Engineer: The target is a nitroreductase family deazaflavin-dependent oxidoreductase from an Actinomycetes bacterium.

Its sequence is: MTADGTRRYIRPGSLVTRVGNPLMKMLGFAPTLAVRGRKSGAWRTTPVMPLKMGKVTYLVSPRGETDWVRNLRAAGEGELRRFTRPRAFRAAEVPPADRTRFVDAYKRRWARAGPIKQQFDKLPDPTDHPVFQLTFR

The starting minibinder is: SLLEEFREDVKEVREGMKEKLPEFKKEVEEIAKEEGFGPEERKVLIKIFAKIFWILLIKNGIKYLRNLYQ

The two are predicted to dock like this:
């Protein structure tokens, strides 16, 4: 028998609040980048927002030289994982001199406000943002 | 074509959410049970939240894809 009868009767509002959290987590549609760690060899995952320019998909790093950037540079390949199946790719890094147009497009697409915009504000030079062109297998 | 790619992604979103629905239903049932709802009440709550889940997922999935293909 429960020690507190009030815990057995809860207002519907509490239920709505508690269900909201898992619902919001499941509404994330950004794919997960999976790349082998350059030292460990184990899969490393991070959420990413891809940039499509025409039929070609690119990855842009708002934070600059992160672990996923270094891992992808070393591995030259990875997977974009979404829902039903992963999509394997080979990556070609865009030279720093050519980064600006991709960084600008990425900012227009994903960085108009919020945390991603703040990362670009902290690193305003577009040539500080690694860019990779993806070729899916 | 880009239109064909978009349509395939919409299909993938729908199928992916279909696969997540049973997982969501289990979470709703667990929460309802912890909150003290009986079996009949839990069945009704699961149906209501499953409908909400589906509506919100499709709307948000399509919104994400429209922005991706912008």
């Amino acid at each position: 028998m429960t020690a507190d009868g009030t815990r057995r009767y809860i207002r519907p509002g509490s239920l709505v609040t508690r269900v909201g959290n898992p619902l919001m987590k499941m509404l994330g549609f950004a794919p997960t980048l999976a790349v082998r760690g350059r030292k460990s060899g184990a899969w490393r995952t991070t959420p990413v927002m891809p940039l499509k320019m025409g039929k070609v998909t690119y990855l842009v790093s708002p934070r600059g030289e992160t672990d996923w950037v270094r891992n992808l540079r070393a591995a030259g390949e990875g997977e974009l994982r979404r829902f039903t199946r992963p999509r394997a790719f080979r990556a070609a890094e865009v030279p720093p001199a050519d980064r600006t147009r991709f960084v600008d497009a990425y900012k227009r697409r994903w960085a108009r406000a919020g945390p991603i915009k703040q990362q670009f504000d902290k690193l305003p030079d577009p040539t500080d943002h690694p860019v990779f062109q993806l070729t899916f297998r | 074509s880009l239109l064909e790619e978009f349509r395939e992604d919409v299909k993938e979103v729908r199928e992916g959410m279909k696969e997540k629905l049973p997982e969501f239903k289990k979470e709703v049932e667990e929460i309802a049970k912890e909150e003290g709802f009986g079996p009949e009440e839990r069945k009704v709550l699961i149906k209501i939240f499953a409908k909400i889940f589906w509506i919100l997922l499709i709307k948000n999935g399509i919104k994400y894809l429209r922005n991706l293909y912008q």

Analyst: All structures and binding outcomes here come from computed models of the complex, not from measurements.

Engineer: Tell me if editing the binder with Phe37Ile and Leu65Ile compromises binding.

Analyst: It doesn't; predicted binding strengthens greatly, making this design the incumbent. The starting binder has no reliable placement, whereas now Ile37, in the loop between its helices, rests against target Ile10 and Leu15. Ile65, in helix 2, makes no lasting contact. The hydrophobic fit at the loop may help, but either edit could be responsible.

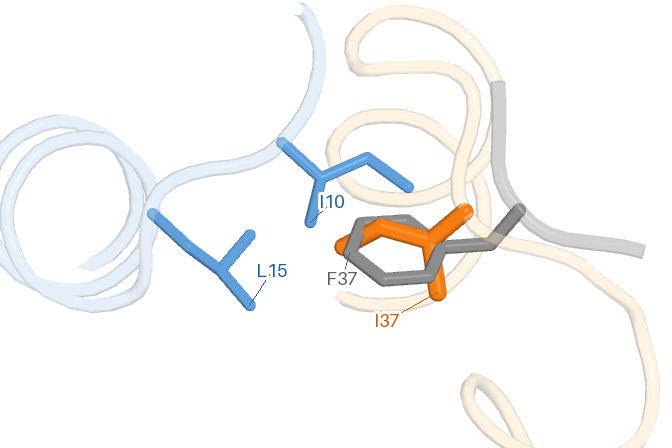
Phe37Ile, with the old side chain gray, the new one orange, and target Ile10 and Leu15 blue. Only one of the repeated predictions is pictured each time, with dashes for its possible hydrogen bonds; only those that persist from model to model count as bonds in the text.

Engineer: What's the verdict on Glu35Ile with Leu68Thr?

Analyst: Unfavourable, with much weaker predicted binding. In helix 1, position 35 trades a salt bridge to target Arg18 for packing against Leu15. In helix 2, position 68 keeps target Lys52 and gains a backbone hydrogen bond to Arg109, but loses Pro50. Binder Lys20 and Tyr64 also lose target Phe29 and Trp110, respectively. The gains apparently cannot cover these losses.

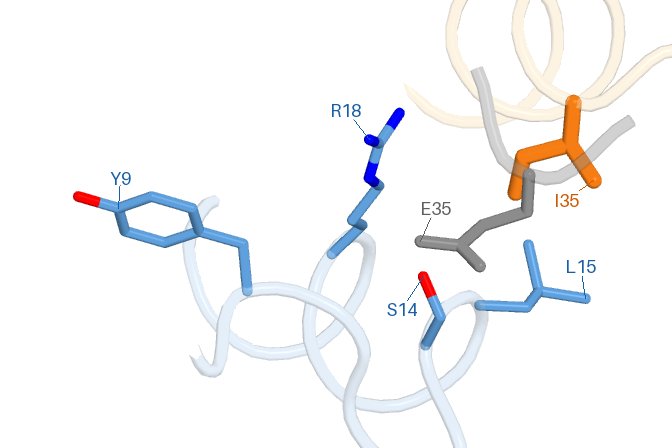
Glu35Ile beside target Ser14, Leu15 and Arg18.

Engineer: True or false: Glu19Lys with Tyr64Leu strengthens binding.

Analyst: False; modelled binding gets far weaker, with no dependable pose. Binder Glu19 only grazes target Phe83, but Tyr64, in helix 2, lies against target Phe29, Met49 and Trp110. Leucine may be too small to span that patch, though the charge reversal could also contribute.

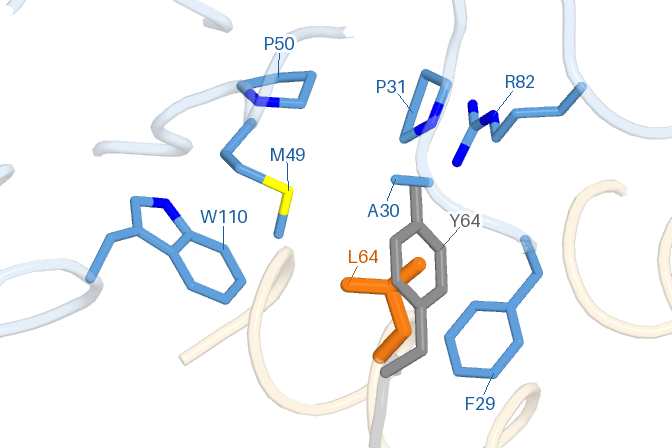
Tyr64Leu among target Phe29, Met49 and Trp110.

Engineer: I'm worried Leu45Met and Phe49Val might wreck binding. Should I be?

Analyst: Yes, binding is predicted to worsen sharply. In the incumbent, both helix 2 residues touch target Leu15, and Phe49 also reaches target Val16 and Val19. The replacements are still nonpolar, yet the placement becomes uncertain, suggesting that size and shape matter here.

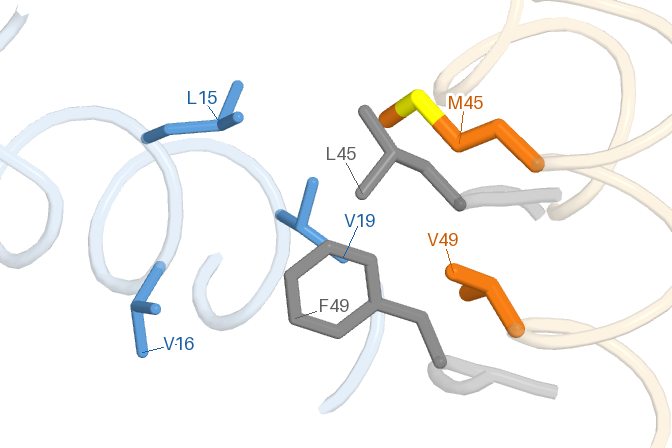
Phe49Val and Leu45Met near target Leu15, Val16 and Val19.

Engineer: Tell me if Glu12Arg with Val28Thr compromises binding.

Analyst: Yes, predicted binding is severely compromised, and no clear pose emerges. In helix 1, Glu12 hydrogen-bonds to target Thr84 and the backbone of Phe83 and Thr84, while binder Val28 meets target Val19. Arginine cannot accept hydrogen bonds as a carboxylate does, and threonine makes a greasy contact more polar. Either could hurt.

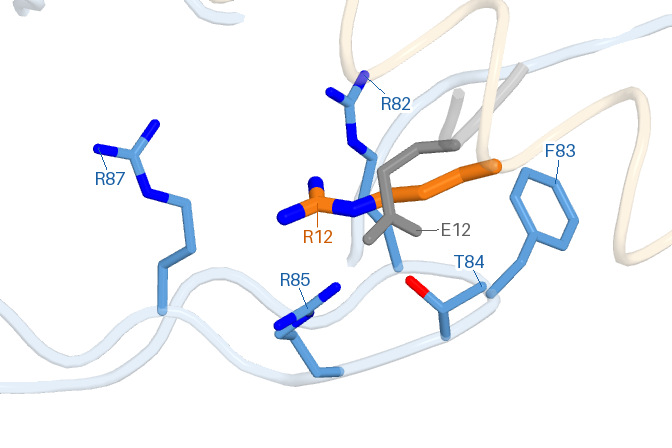
Glu12Arg laid onto the incumbent's pose, near target Arg82, Phe83 and Thr84.

Engineer: What's the verdict on Glu12Ala with Gly61Asp?

Analyst: Unfavourable: computed binding is far weaker, without a credible pose. Alanine removes the carboxylate that engages the target loop around Thr84. Binder Gly61, in helix 2, just brushes target Phe29, so aspartate there might force a charge against an aromatic ring.

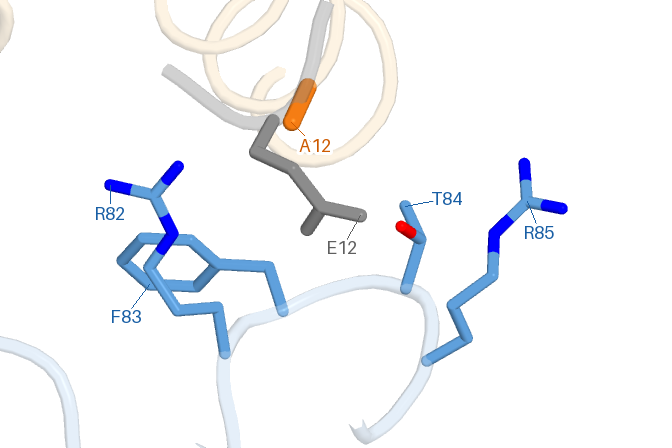
Glu12Ala overlaid on the incumbent's pose, beside target Arg82, Phe83 and Thr84.

Engineer: True or false: Gly16Ile with Tyr64Met strengthens binding.

Analyst: False; predicted binding falls steeply and the docking is unresolved. Binder Gly16 skims target Phe83, where isoleucine might crowd the loop. Methionine at 64 lacks the ring that meets target Phe29, Met49 and Trp110. That echoes Tyr64Leu, although neither design isolates the tyrosine.

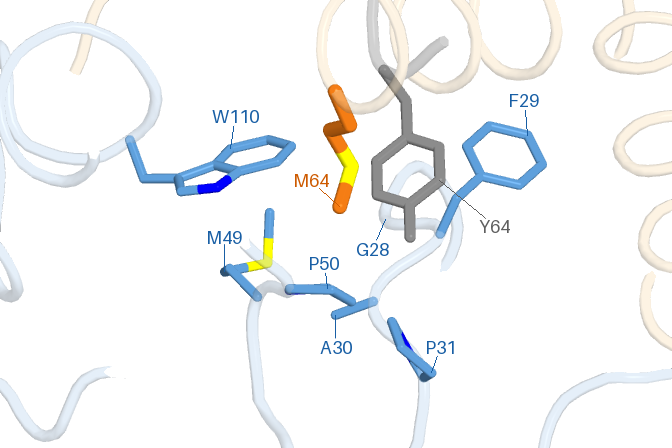
Tyr64Met laid onto the incumbent's pose, among target Phe29, Met49 and Trp110.

Engineer: Should I worry that Ile37Met and Tyr69Phe might wreck binding?

Analyst: Yes, expect much worse binding, with no settled pose. Methionine puts a more flexible chain where binder Ile37 meets target Ile10 and Leu15. Binder Tyr69, which leans on target Lys52, loses its hydroxyl. Both edits are conservative, and the contacts don't explain so large a drop.

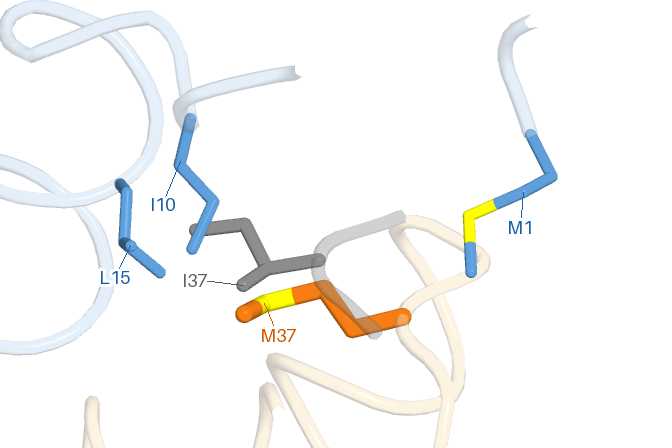
Ile37Met with target Met1, Ile10 and Leu15.

Engineer: Tell me if Phe49Asp with Leu68Ala compromises binding.

Analyst: Yes, heavily, according to the prediction, which cannot place the binder reliably. Aspartate brings a charge to the hydrophobic patch of target Leu15, Val16 and Val19, where shedding water would probably be costly. Alanine trims the side chain that reaches target Pro50 and Lys52.

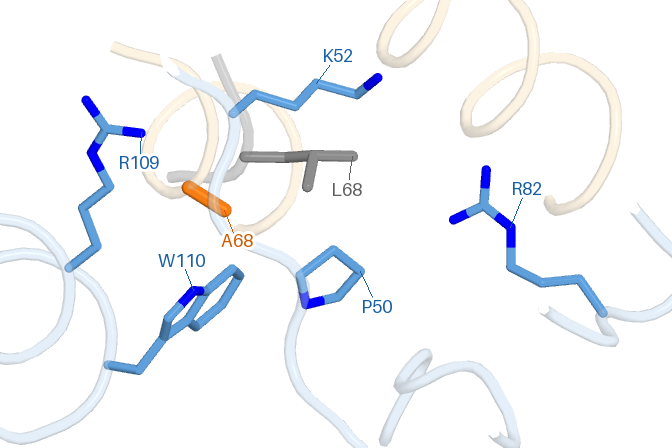
Leu68Ala overlaid on the incumbent's pose, near target Pro50 and Lys52.

Engineer: What's the verdict on Glu5Leu with Lys20Tyr?

Analyst: Unfavourable, with far weaker modelled binding and an uncertain pose. In helix 1, Glu5 forms a salt bridge with target Lys52. Binder Lys20 lies along target Met26, Phe29 and Phe83 and hydrogen-bonds to the backbone of Met26 and Gly28. Leucine cannot pair charges, and a rigid tyrosine probably cannot mimic lysine's flexible stem and amine tip.

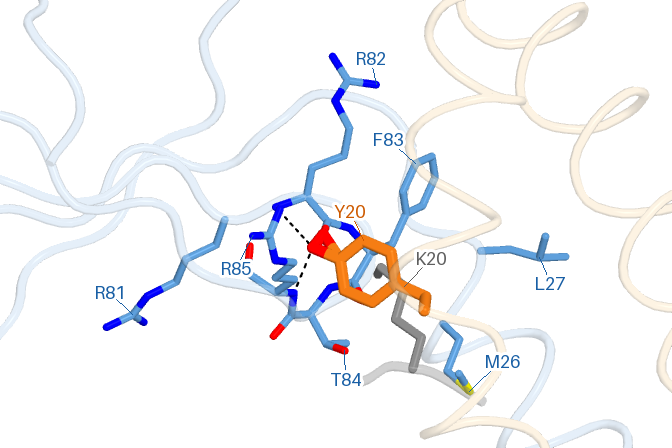
Lys20Tyr beside target Met26, Leu27 and Phe83.

Engineer: True or false: Val13Arg with Ile31Met strengthens binding.

Analyst: False; binding is predicted to be much weaker, with no convincing placement. In helix 1, Val13 touches target Phe29, and Ile31 sits against target Arg18 and Val19. Both branched side chains give way to longer, floppier ones, one of them charged, which may spoil the fit.

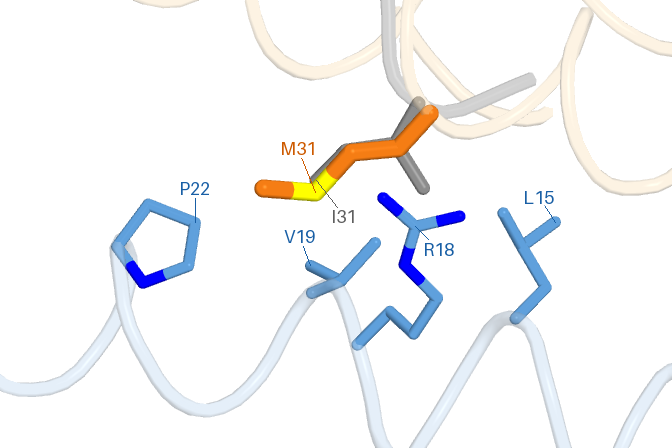
Ile31Met laid onto the incumbent's pose, near target Arg18 and Val19.

Engineer: I'm worried Phe49Arg and Leu56Phe might wreck binding. Should I be?

Analyst: Yes, computed binding worsens greatly and the pose becomes unreliable. Arginine, like aspartate, offers a charge to the nonpolar patch around target Val19. Further along helix 2, Leu56 nestles against target Leu23 and Leu27, where phenylalanine might be too bulky, but its separate effect is unknown.

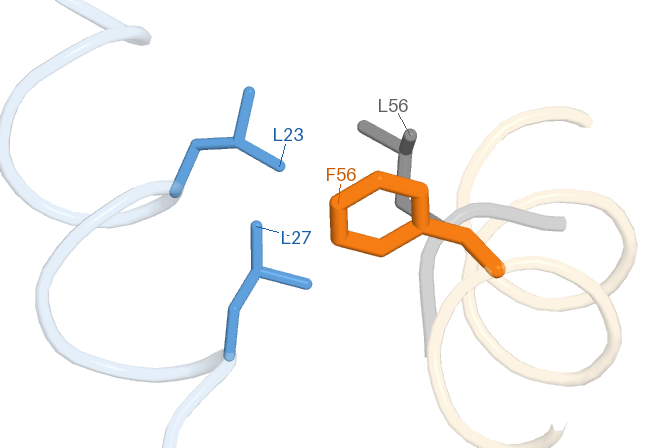
Leu56Phe overlaid on the incumbent's pose, beside target Leu23 and Leu27.

Engineer: Tell me if Phe53Leu with Leu68Trp compromises binding.

Analyst: Yes, predicted binding suffers badly, leaving no trustworthy pose. Binder Phe53, in helix 2, covers target Leu23, Met26 and Leu27, and leucine may underfill that space. Tryptophan at 68 may instead crowd target Pro50 and Lys52.

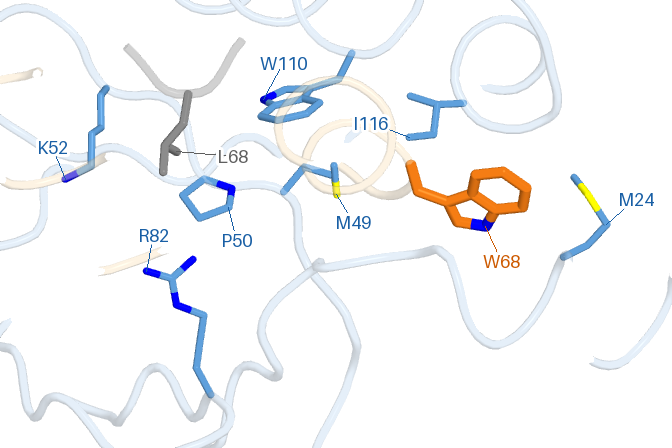
Leu68Trp laid onto the incumbent's pose, near target Pro50, Lys52 and Trp110.

Engineer: What's the verdict on Glu12Met with Tyr69Arg?

Analyst: Unfavourable, with weaker predicted binding in a different pose. Position 12 gives up its hydrogen bonds to target Phe83 and Thr84, and the methionine meets target Arg63, Ile116 and Gln119 instead. Position 69 loses target Lys52 and finds no consistent partner. Losing the carboxylate, or adding positive charge near that lysine, could disfavour the earlier arrangement.

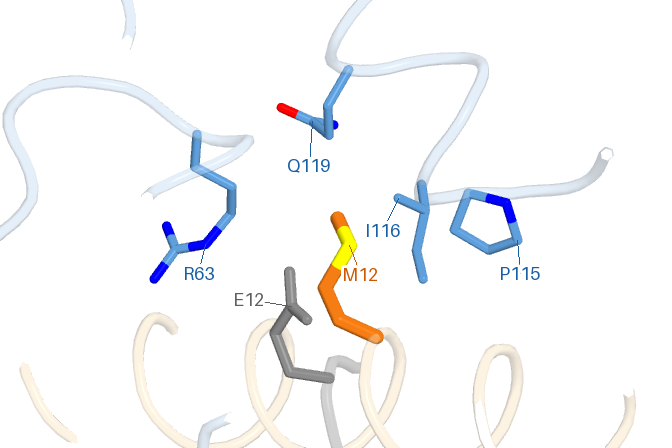
Glu12Met with target Arg63, Ile116 and Gln119, the incumbent binder laid onto this design's pose.

Engineer: True or false: Phe49Tyr alone strengthens binding.

Analyst: False; modelled binding gets far weaker, with no firm placement. The only addition is a hydroxyl on the ring facing target Leu15, Val16 and Val19, where it probably lacks room or a hydrogen-bond partner. Together with the valine, aspartate and arginine designs, this suggests the site needs a large, wholly nonpolar side chain.

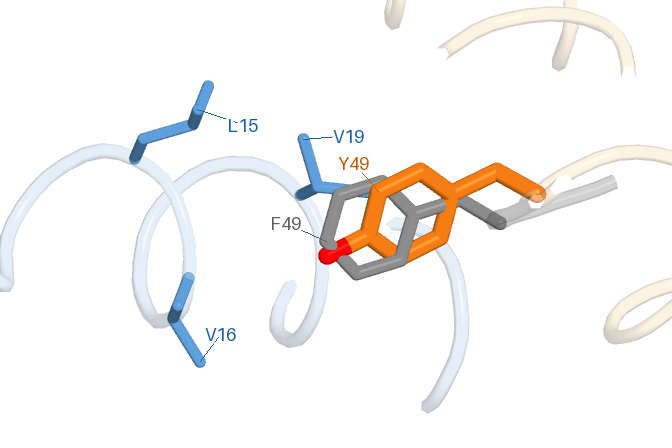
Phe49Tyr beside target Leu15, Val16 and Val19.

Engineer: Should I worry that Leu57Met might wreck binding?

Analyst: Yes, this edit alone is predicted to weaken it greatly and leaves the pose in doubt. Leu57, in helix 2, fits against target Leu27 and Phe29. Methionine is also hydrophobic and similar in size, so leucine's branched shape is probably what counts.

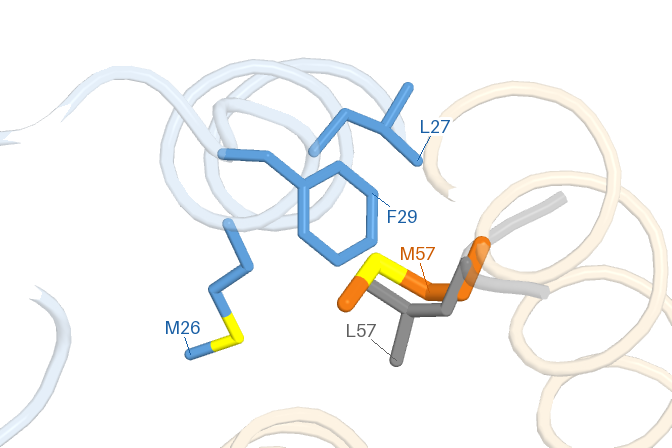
Leu57Met near target Met26, Leu27 and Phe29.

Engineer: Tell me if Gly61Ala compromises binding.

Analyst: It doesn't; predicted binding strengthens, and the edit joins the incumbent. Where glycine hardly reaches target Phe29, alanine packs against it, and binder Glu5 gains a salt bridge to target Arg87. The methyl group plausibly fills a small gap without aspartate's charge, and it may also steady helix 2.

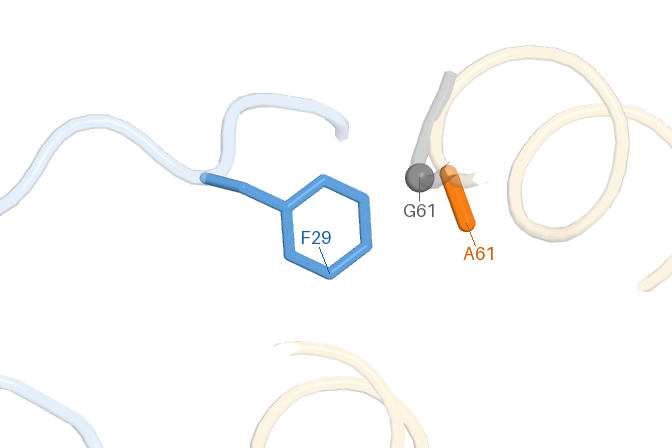
Gly61Ala beside target Phe29.

Engineer: What's the verdict on Glu12Asp with Ile37Tyr?

Analyst: Favourable: predicted binding improves over the Ala61 incumbent, and both edits stay. Asp12 keeps glutamate's hydrogen bonds to target Phe83 and Thr84, and its packing extends from target Arg82 and Phe83 to include Thr84. Tyr37 touches target Leu15, as isoleucine does in that incumbent. The shorter acid may hold the loop more snugly, but the two effects cannot be separated.

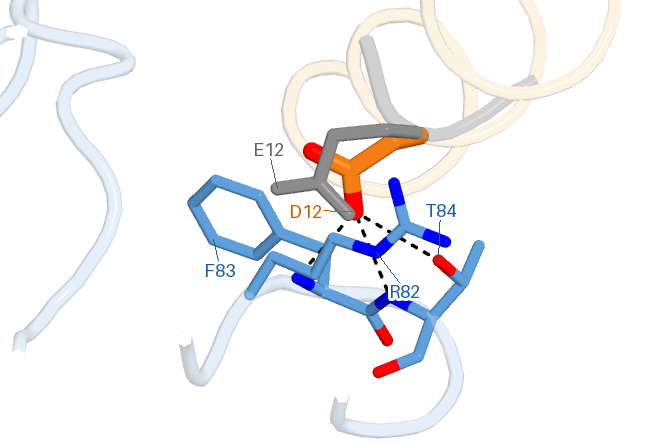
Glu12Asp with target Arg82, Phe83 and Thr84.

Engineer: Which design is best overall?

Analyst: That one, which differs from the start by Glu12Asp, Phe37Tyr, Gly61Ala and Leu65Ile. Its interface is confidently modelled, and its predicted binding is far better than the starting binder's.

Its sequence is: SLLEEFREDVKDVREGMKEKLPEFKKEVEEIAKEEGYGPEERKVLIKIFAKIFWILLIKNAIKYIRNLYQ

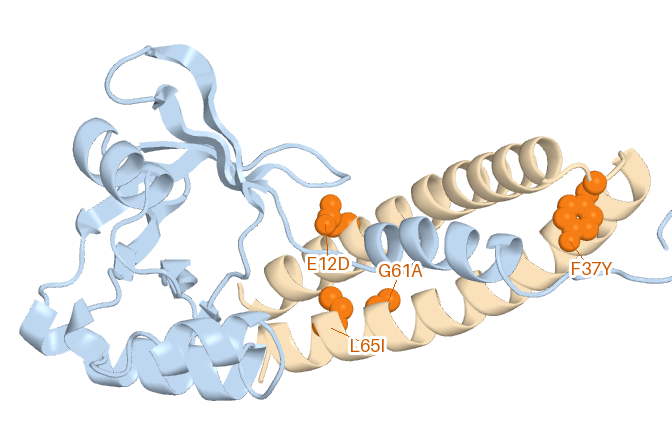
The whole final complex, with the target pale blue, the binder pale orange, and side chains that differ from the start as orange spheres.

Engineer: What does this target want from a binder?

Analyst: The predictions favour a closely fitted hydrophobic face along the target's stretch from Leu15 to Phe29. Single edits give the firmest evidence, supporting phenylalanine at binder position 49, branched leucine at 57 and a small methyl group at 61. Contacts and paired edits also point to binder Phe53 and Leu56 on that face, an aromatic Tyr64 against target Phe29, Met49 and Trp110, and a medium-sized Leu68 by target Pro50. Binder position 37 can meet target Leu15 with isoleucine or tyrosine.

Around that core, the models favour polar partners. These are a carboxylate at binder position 12 for the target's Phe83 and Thr84, lysine at 20 for the backbone of target Met26 and Gly28, acids at 5 and 9 for target Lys52, and acids at 34 and 35 for target Arg18.

They argue against putting charges or hydroxyls into the patch around binder Phe49 and, less directly, against removing those polar anchors. Even mild-looking edits deserve caution in the core, since Phe49Tyr and Leu57Met each cause a large predicted loss.